A binder for this site on an HTH hxlR-type domain-containing protein from Bacteroidota faces a mixed chemical problem. Aromatic and aliphatic side chains lie among hydroxyl groups and charges of both signs, and any polar group that is covered gives up some of its contact with water. Every structure and outcome described here is a prediction, and none rests on a binding measurement.

Target sequence: MMQVTSKEQGALVVADVLEIIGGKWRGLILAKLCDGPKRFNELKLDLKKVTSSTLTKELRHLEELKMIERAVIQESPIIVEYRMTTHGASIKQLIYQIIEWGLEHRKKVIGEK

Starting minibinder, 84 residues: SNAVKKFVREVRNGKFKTYDELFEAFKEFLRGQGIDTTEMNDPNSPAAKHARIALDALIEAKDDKDGEDYLAEYVKYLKEAQAQ

Co-folded model of the target and the binder:
Amino acid sequence: MMQVTSKEQGALVVADVLEIIGGKWRGLILAKLCDGPKRFNELKLDLKKVTSSTLTKELRHLEELKMIERAVIQESPIIVEYRMTTHGASIKQLIYQIIEWGLEHRKKVIGEK
Amino acid sequence: SNAVKKFVREVRNGKFKTYDELFEAFKEFLRGQGIDTTEMNDPNSPAAKHARIALDALIEAKDDKDGEDYLAEYVKYLKEAQAQ
């Protein structure tokens, strides 16, 4: 079990995590990939309203952070999938906890059951 | 442009049988648009990685127009990035 040794260290670690899941789309992309590999257009449809240009940039960012990887899984026709890396998959528990907290937050703020 | 339309149709009609053929054809297309593709020769370069994801978007374009709009936007982005 890791211990946070200072408030300054804790803030820096939180900032690192926000670089991974921050912005409008990165956390959502990771959440969608929790269920398994997805093709580019599957992610685009799942995310609704995201443009191809924005999705390309976000996928590039997540790949640079070692959170996801792409694989050519077939070549006639060419099919490419995106998936969480082994390291990226370690964030699944956090994503589920974010969802759980968000549902409770929505219930208290908006009154949904 | 006619070159954008032609490449989009070639990709969507399955002209290229392997991913490597597709990527080499993509670099040739980009060079025809005035883009320097030298960094893309290293498969581990950021430029090559970005280009592969852009091709994934193109492969999965909804229709010819969607692919053409995206590809034109990508070419514009690369020209602007290389002008810096």
């Amino acid at each position: 079990m890791m211990q946070v040794t200072s408030k300054e260290q804790g803030a820096l670690v939180v900032a690192d995590v926000l670089e991974i899941i921050g912005g409008k789309w990165r956390g959502l992309i990771l959440a969608k990939l929790c269920d398994g590999p997805k093709r580019f257009n599957e992610l685009k449809l799942d995310l609704k309203k995201v443009t191809s240009s924005t999705l390309t940039k976000e996928l590039r960012h997540l790949e640079e952070l070692k959170m996801i990887e792409r694989a050519v899984i077939q070549e006639s026709p060419i099919i490419v999938e995106y998936r969480m890396t082994t390291h990226g998959a370690s964030i699944k528990q956090l994503i589920y906890q974010i969802i759980e907290w968000g549902l409770e937050h929505r219930k208290k703020v908006i009154g949904e059951k | 442009s006619n070159a954008v339309k032609k490449f989009v149709r070639e990709v969507r009609n399955g002209k290229f049988k392997t991913y490597d053929e597709l990527f080499e054809a993509f670099k040739e297309f980009l060079r025809g648009q005035g883009i320097d593709t030298t960094e893309m020769n290293d498969p581990n370069s950021p430029a090559a990685k970005h280009a592969r994801i852009a091709l994934d978007a193109l492969i999965e374009a909804k229709d010819d127009k969607d692919g053409e709009d995206y590809l034109a936007e990508y070419v514009k982005y690369l020209k602007e990035a290389q002008a810096q």

At the start, the binder's helix 3 lays Ile53 against target Thr56, Leu59, Arg60 and Tyr82, and Ala57 against target Phe40. On the same helix, Asp56 and Glu60 form salt bridges with target Arg70 and Arg39, respectively. Helices 2 and 4 add further contacts. Each step swaps one or more binder residues and is compared with the working design, the best variant so far.

Step 1 makes the swap Tyr19Asp in helix 2, and the result is superior by the score. The tyrosine hydrogen-bonds to target Arg70, whereas aspartate forms a salt bridge with it, keeping the contact with target Val72 and the backbone hydrogen bond to target Glu75. Binder Lys17 also gains backbone hydrogen bonding to target Ser76. The charge pairing probably drives the improvement, and Asp19 enters the working design.

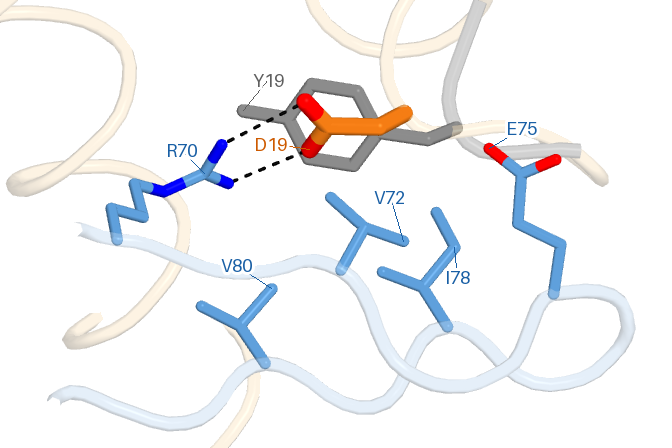
Tyr19Asp is shown near target Arg70, Val72 and Glu75, with the old side chain gray, the new one orange and the target's residues blue. In every panel, a dashed line is a polar contact in that particular model; a bond that most other predictions lack is treated as absent in the text.

Step 2 combines Asp20Lys in helix 2 with Ala57Val in helix 3 and scores as far inferior. Asp20 only grazes target Glu75, and lysine finds no lasting partner. Valine still meets target Phe40 and also reaches target Ser52. Its branched side chain may crowd a space suited to alanine, although the charge reversal could share the blame.

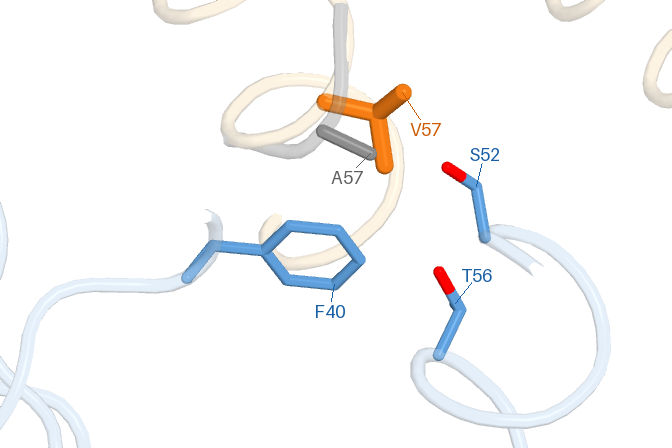
Ala57Val is shown with target Phe40, Ser52 and Thr56.

Asp19Gln and Ala57Thr, in step 3, give a far inferior variant. Neutral glutamine touches target Ile78 but gives up the salt bridge to Arg70. Threonine stays against target Phe40 and adds a hydrogen bond to target Thr56, while binder Ile53 loses Phe40 and binder Tyr77 loses target Lys57. Either the missing charge or the added bulk could be responsible.

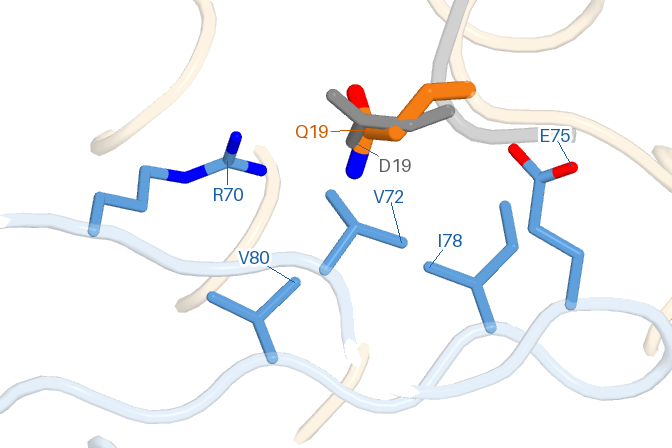
Asp19Gln appears beside target Arg70, Val72, Glu75 and Ile78.

In step 4, Thr18His, in the loop before helix 2, is inferior by the score. Threonine rests against target Glu75, and histidine keeps that contact while adding a hydrogen bond to it. The contacts do not explain the decline, but they do show that an extra hydrogen bond need not improve a design.

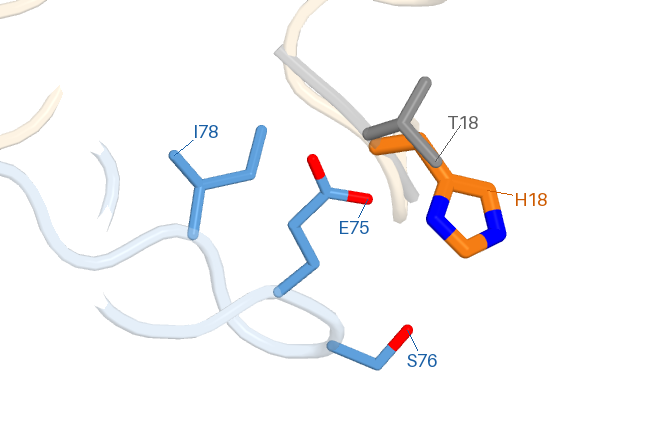
Thr18His is drawn with target Glu75, Ser76 and Ile78.

Step 5 pairs Pro46Ser with Lys49Ile in helix 3, and the score rates the pair superior. Where proline simply touches target Glu64, serine hydrogen-bonds to it. Isoleucine retains the lysine's contact with target Glu63 and extends to target Arg60, to which binder His50 gains a hydrogen bond. Replacing a positive charge near that arginine with a nonpolar surface may help, as may the new hydroxyl, but their shares cannot be separated. Both swaps join Asp19 in the working design.

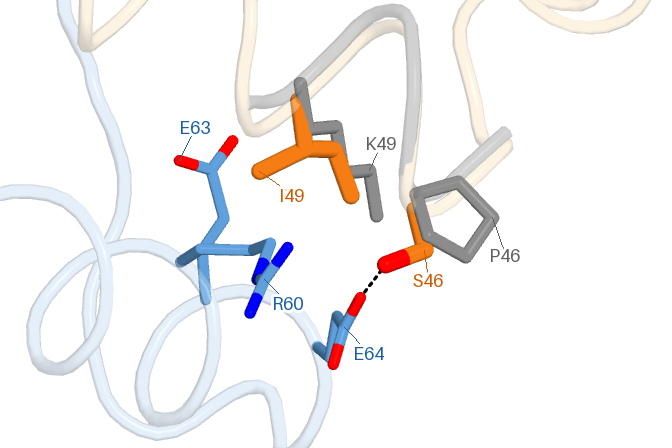
Lys49Ile and Pro46Ser are shown with target Arg60, Glu63 and Glu64.

With Ile53Asp in helix 3, step 6 is far inferior. In the working design, the isoleucine nestles among target Phe40, Thr56, Leu59, Arg60 and Tyr82. With aspartate, the binder cannot be placed reliably on the target. A short, charged side chain probably leaves this largely nonpolar patch unfilled and is costly to remove from water.

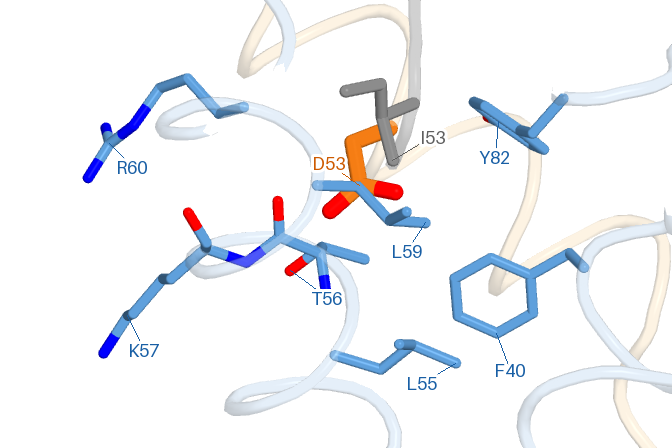
Ile53Asp, laid onto the earlier design's pose, is shown with target Phe40, Thr56, Leu59, Arg60 and Tyr82.

Step 7, Asp19Arg, proves far inferior by the score. The contacts with target Val72 and Glu75 survive, but the salt bridge disappears and a positive side chain now sits near target Arg70. Binder Lys17 and Thr18 also lose their respective contacts with target Ser76 and Glu75. Taken with tyrosine and glutamine, arginine suggests that this position is best served by a negative charge.

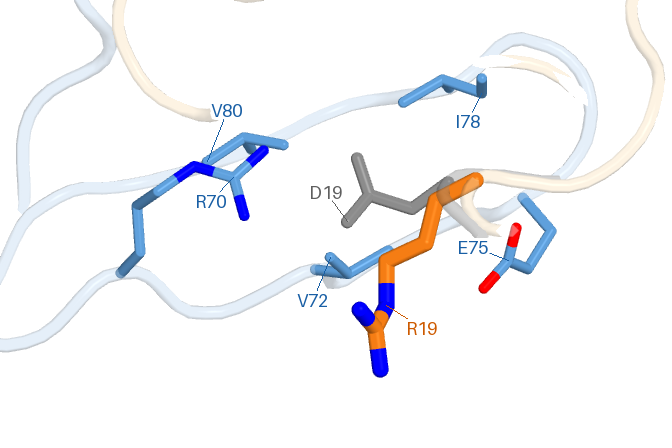
Asp19Arg appears with target Arg70, Val72 and Glu75.

Tyr70Ser in helix 4 makes step 8 inferior to the working design. The tyrosine lies across target Ser52 and Ser53, whereas the small serine only brushes Ser52. The lost surface coverage seems to outweigh the hydrogen bonds gained elsewhere, from binder Ser46 to target Arg60 and from binder Glu60 to the backbone of target Phe40.

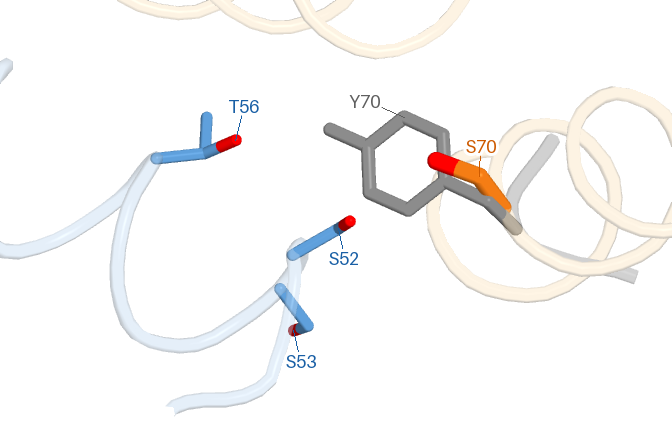
Tyr70Ser is shown beside target Ser52, Ser53 and Thr56.

Step 9 joins Ile53Arg to Tyr70Ile, with a far inferior result. The swaps remove the isoleucine from the nonpolar patch and the ring from target Ser52 and Ser53, and no trustworthy arrangement of the complex emerges. The result fits the idea that binder position 53 tolerates neither charge, though arginine is not tested alone.

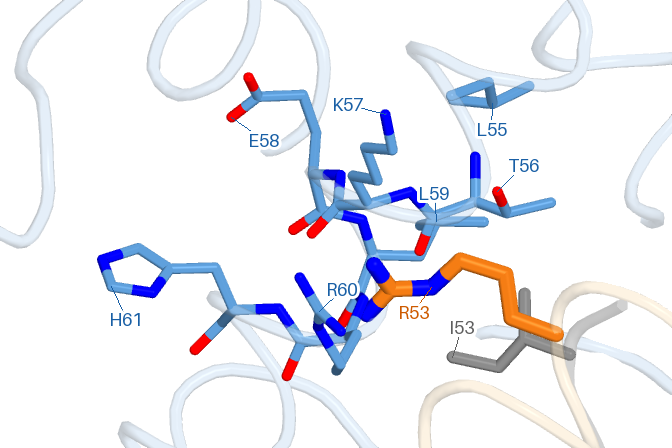
Ile53Arg, superimposed on the earlier design's pose, is drawn with target Thr56, Leu59 and Arg60.

Ile49Leu and Tyr70Phe leave step 10 about level by the score. Leucine keeps target Glu63 but no longer reaches Arg60, and phenylalanine covers target Ser52 and Ser53 as tyrosine does. Set beside the serine variant, this suggests that the ring matters more than its hydroxyl. The working design is unchanged.

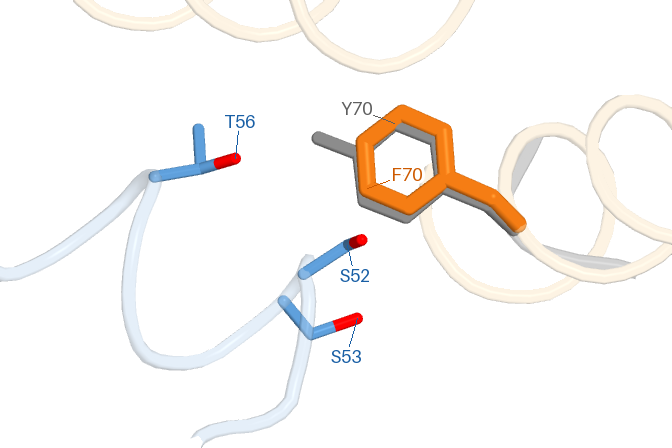
Tyr70Phe is shown with target Ser52, Ser53 and Thr56.

Step 11 introduces Arg52Ala in helix 3 and is far inferior. The binder's arginine lies against target Arg70 despite their like charges, and alanine removes the apparent repulsion while still touching that residue. These contacts leave the loss unexplained. One possibility is that the long side chain supports neighbouring groups, such as binder Asp56 a helical turn away.

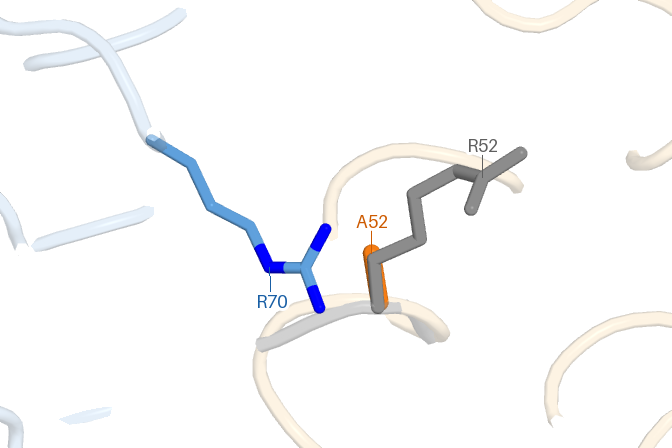
Arg52Ala is drawn next to target Arg70.

For His50Leu in helix 3, step 12, the score is essentially unchanged. Histidine both touches and hydrogen-bonds to target Arg60. Leucine cannot form that bond but spreads over target Thr56, Lys57 and Arg60, while binder Ser46 picks up a hydrogen bond to the arginine. The gains and the loss appear to balance, and the working design keeps His50.

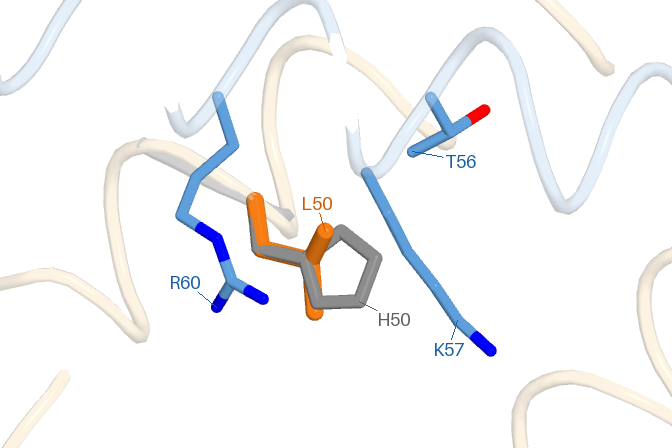
His50Leu appears with target Thr56, Lys57 and Arg60.

Step 13 tests Ile49Gln with His50Asp, a combination that scores as inferior. Glutamine hydrogen-bonds to target Arg60 but leaves Glu63. Aspartate touches Arg60 without forming a salt bridge or keeping the histidine's hydrogen bond. Binder Ser46 switches from target Glu64 to Arg60, and binder Tyr77 loses target Lys57. The added polar groups may fail to repay the cost of shedding water, though neither swap is isolated.

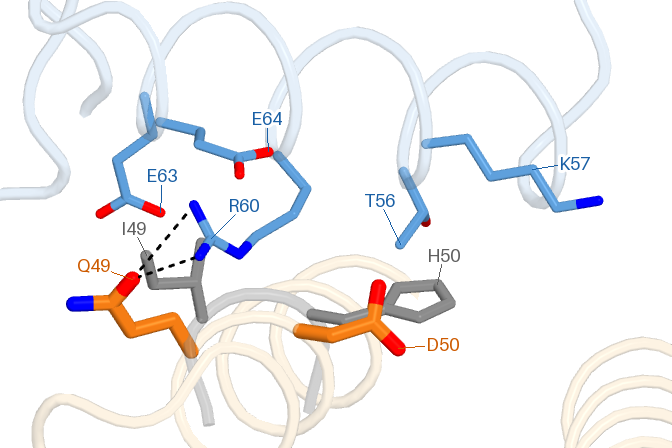
Ile49Gln and His50Asp are shown with target Lys57, Arg60, Glu63 and Glu64.

In step 14, Tyr70Phe and Glu73Gln in helix 4 are together neither clearly superior nor inferior. The ring again covers target Ser52 and Ser53, and glutamine preserves the glutamate's hydrogen bond to Ser53. A neutral partner seems adequate for that serine. Neither swap is carried forward.

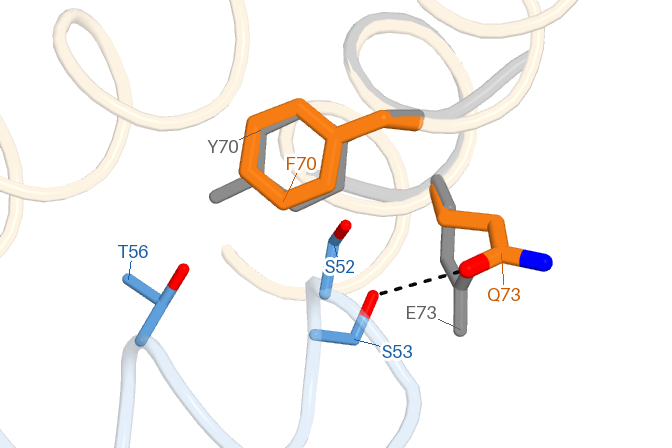
Tyr70Phe and Glu73Gln are drawn with target Ser52, Ser53 and Thr56.

Step 15, Glu73Thr with Tyr77Asp in helix 4, roughly ties with the working design and is not adopted. Threonine loses the hydrogen bond to target Ser53 and scarcely reaches it. Aspartate makes no persistent contact, whereas the tyrosine leans on target Lys57. Both of the original contacts therefore appear to contribute little.

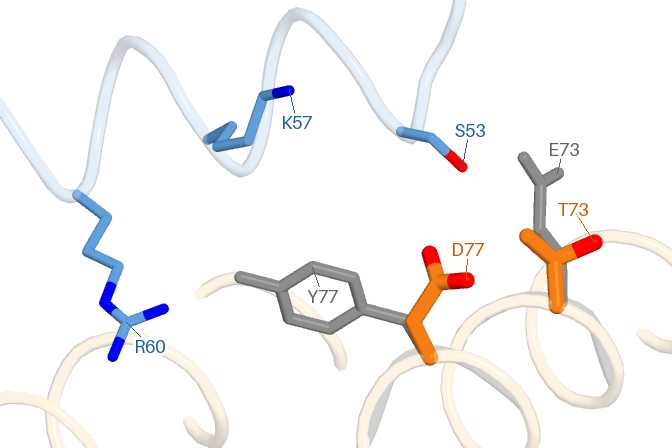
Tyr77Asp and Glu73Thr appear with target Ser53, Lys57 and Arg60.

Ala57Asp and Tyr70Gln make step 16 far inferior by the score. Aspartate hydrogen-bonds to target Ser52 but brings a charge against the ring of target Phe40. Glutamine fails to keep the tyrosine's contacts with target Ser52 and Ser53, and binder His50 loses its hydrogen bond to target Arg60. Both the charge and the missing ring are plausible causes.

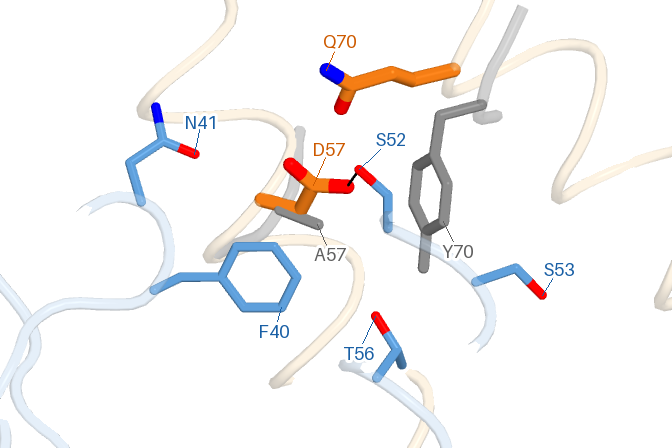
Ala57Asp and Tyr70Gln are shown with target Phe40, Ser52, Ser53 and Thr56.

The best design overall is the one from step 5, carrying Tyr19Asp, Pro46Ser and Lys49Ile. It is far superior to the start by the score, and its interface is predicted with confidence.

Final sequence: SNAVKKFVREVRNGKFKTDDELFEAFKEFLRGQGIDTTEMNDPNSSAAIHARIALDALIEAKDDKDGEDYLAEYVKYLKEAQAQ

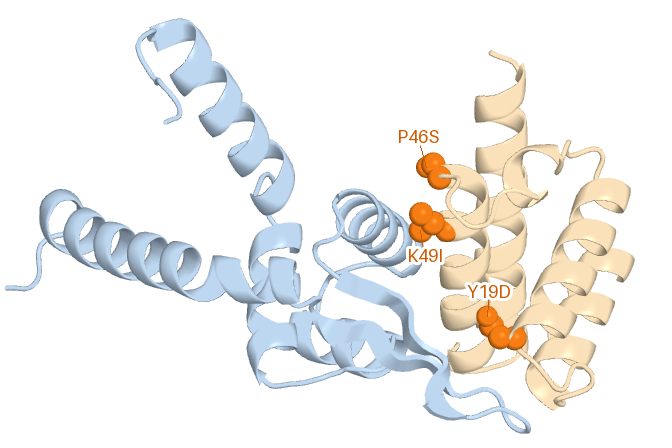
The whole final complex is shown with the target pale blue, the binder pale orange and the side chains that differ from the start as orange spheres.

The predictions favor a binder with a nonpolar centre on helix 3: isoleucine at position 53 for the patch around target Phe40, Leu59 and Tyr82, and probably a small alanine at 57, although larger residues there are tested only alongside other swaps. They also favor aspartate at binder position 19 to pair with target Arg70, arginine at 52 despite its like charge, and an aromatic ring at 70 over target Ser52 and Ser53. Binder Ser46 and Ile49 are favored as a pair. Binder Asp56 and Glu60 supply modelled salt bridges whose importance is untested.

There is more latitude at binder position 50, which accepts leucine, and at 73 and 77, whose contacts can be lost together with little predicted effect. The changes to avoid are a charge at 53, a positive side chain at 19, a cut to a small residue at 52 or 70, histidine at 18 and, more tentatively, bulk or charge at 57.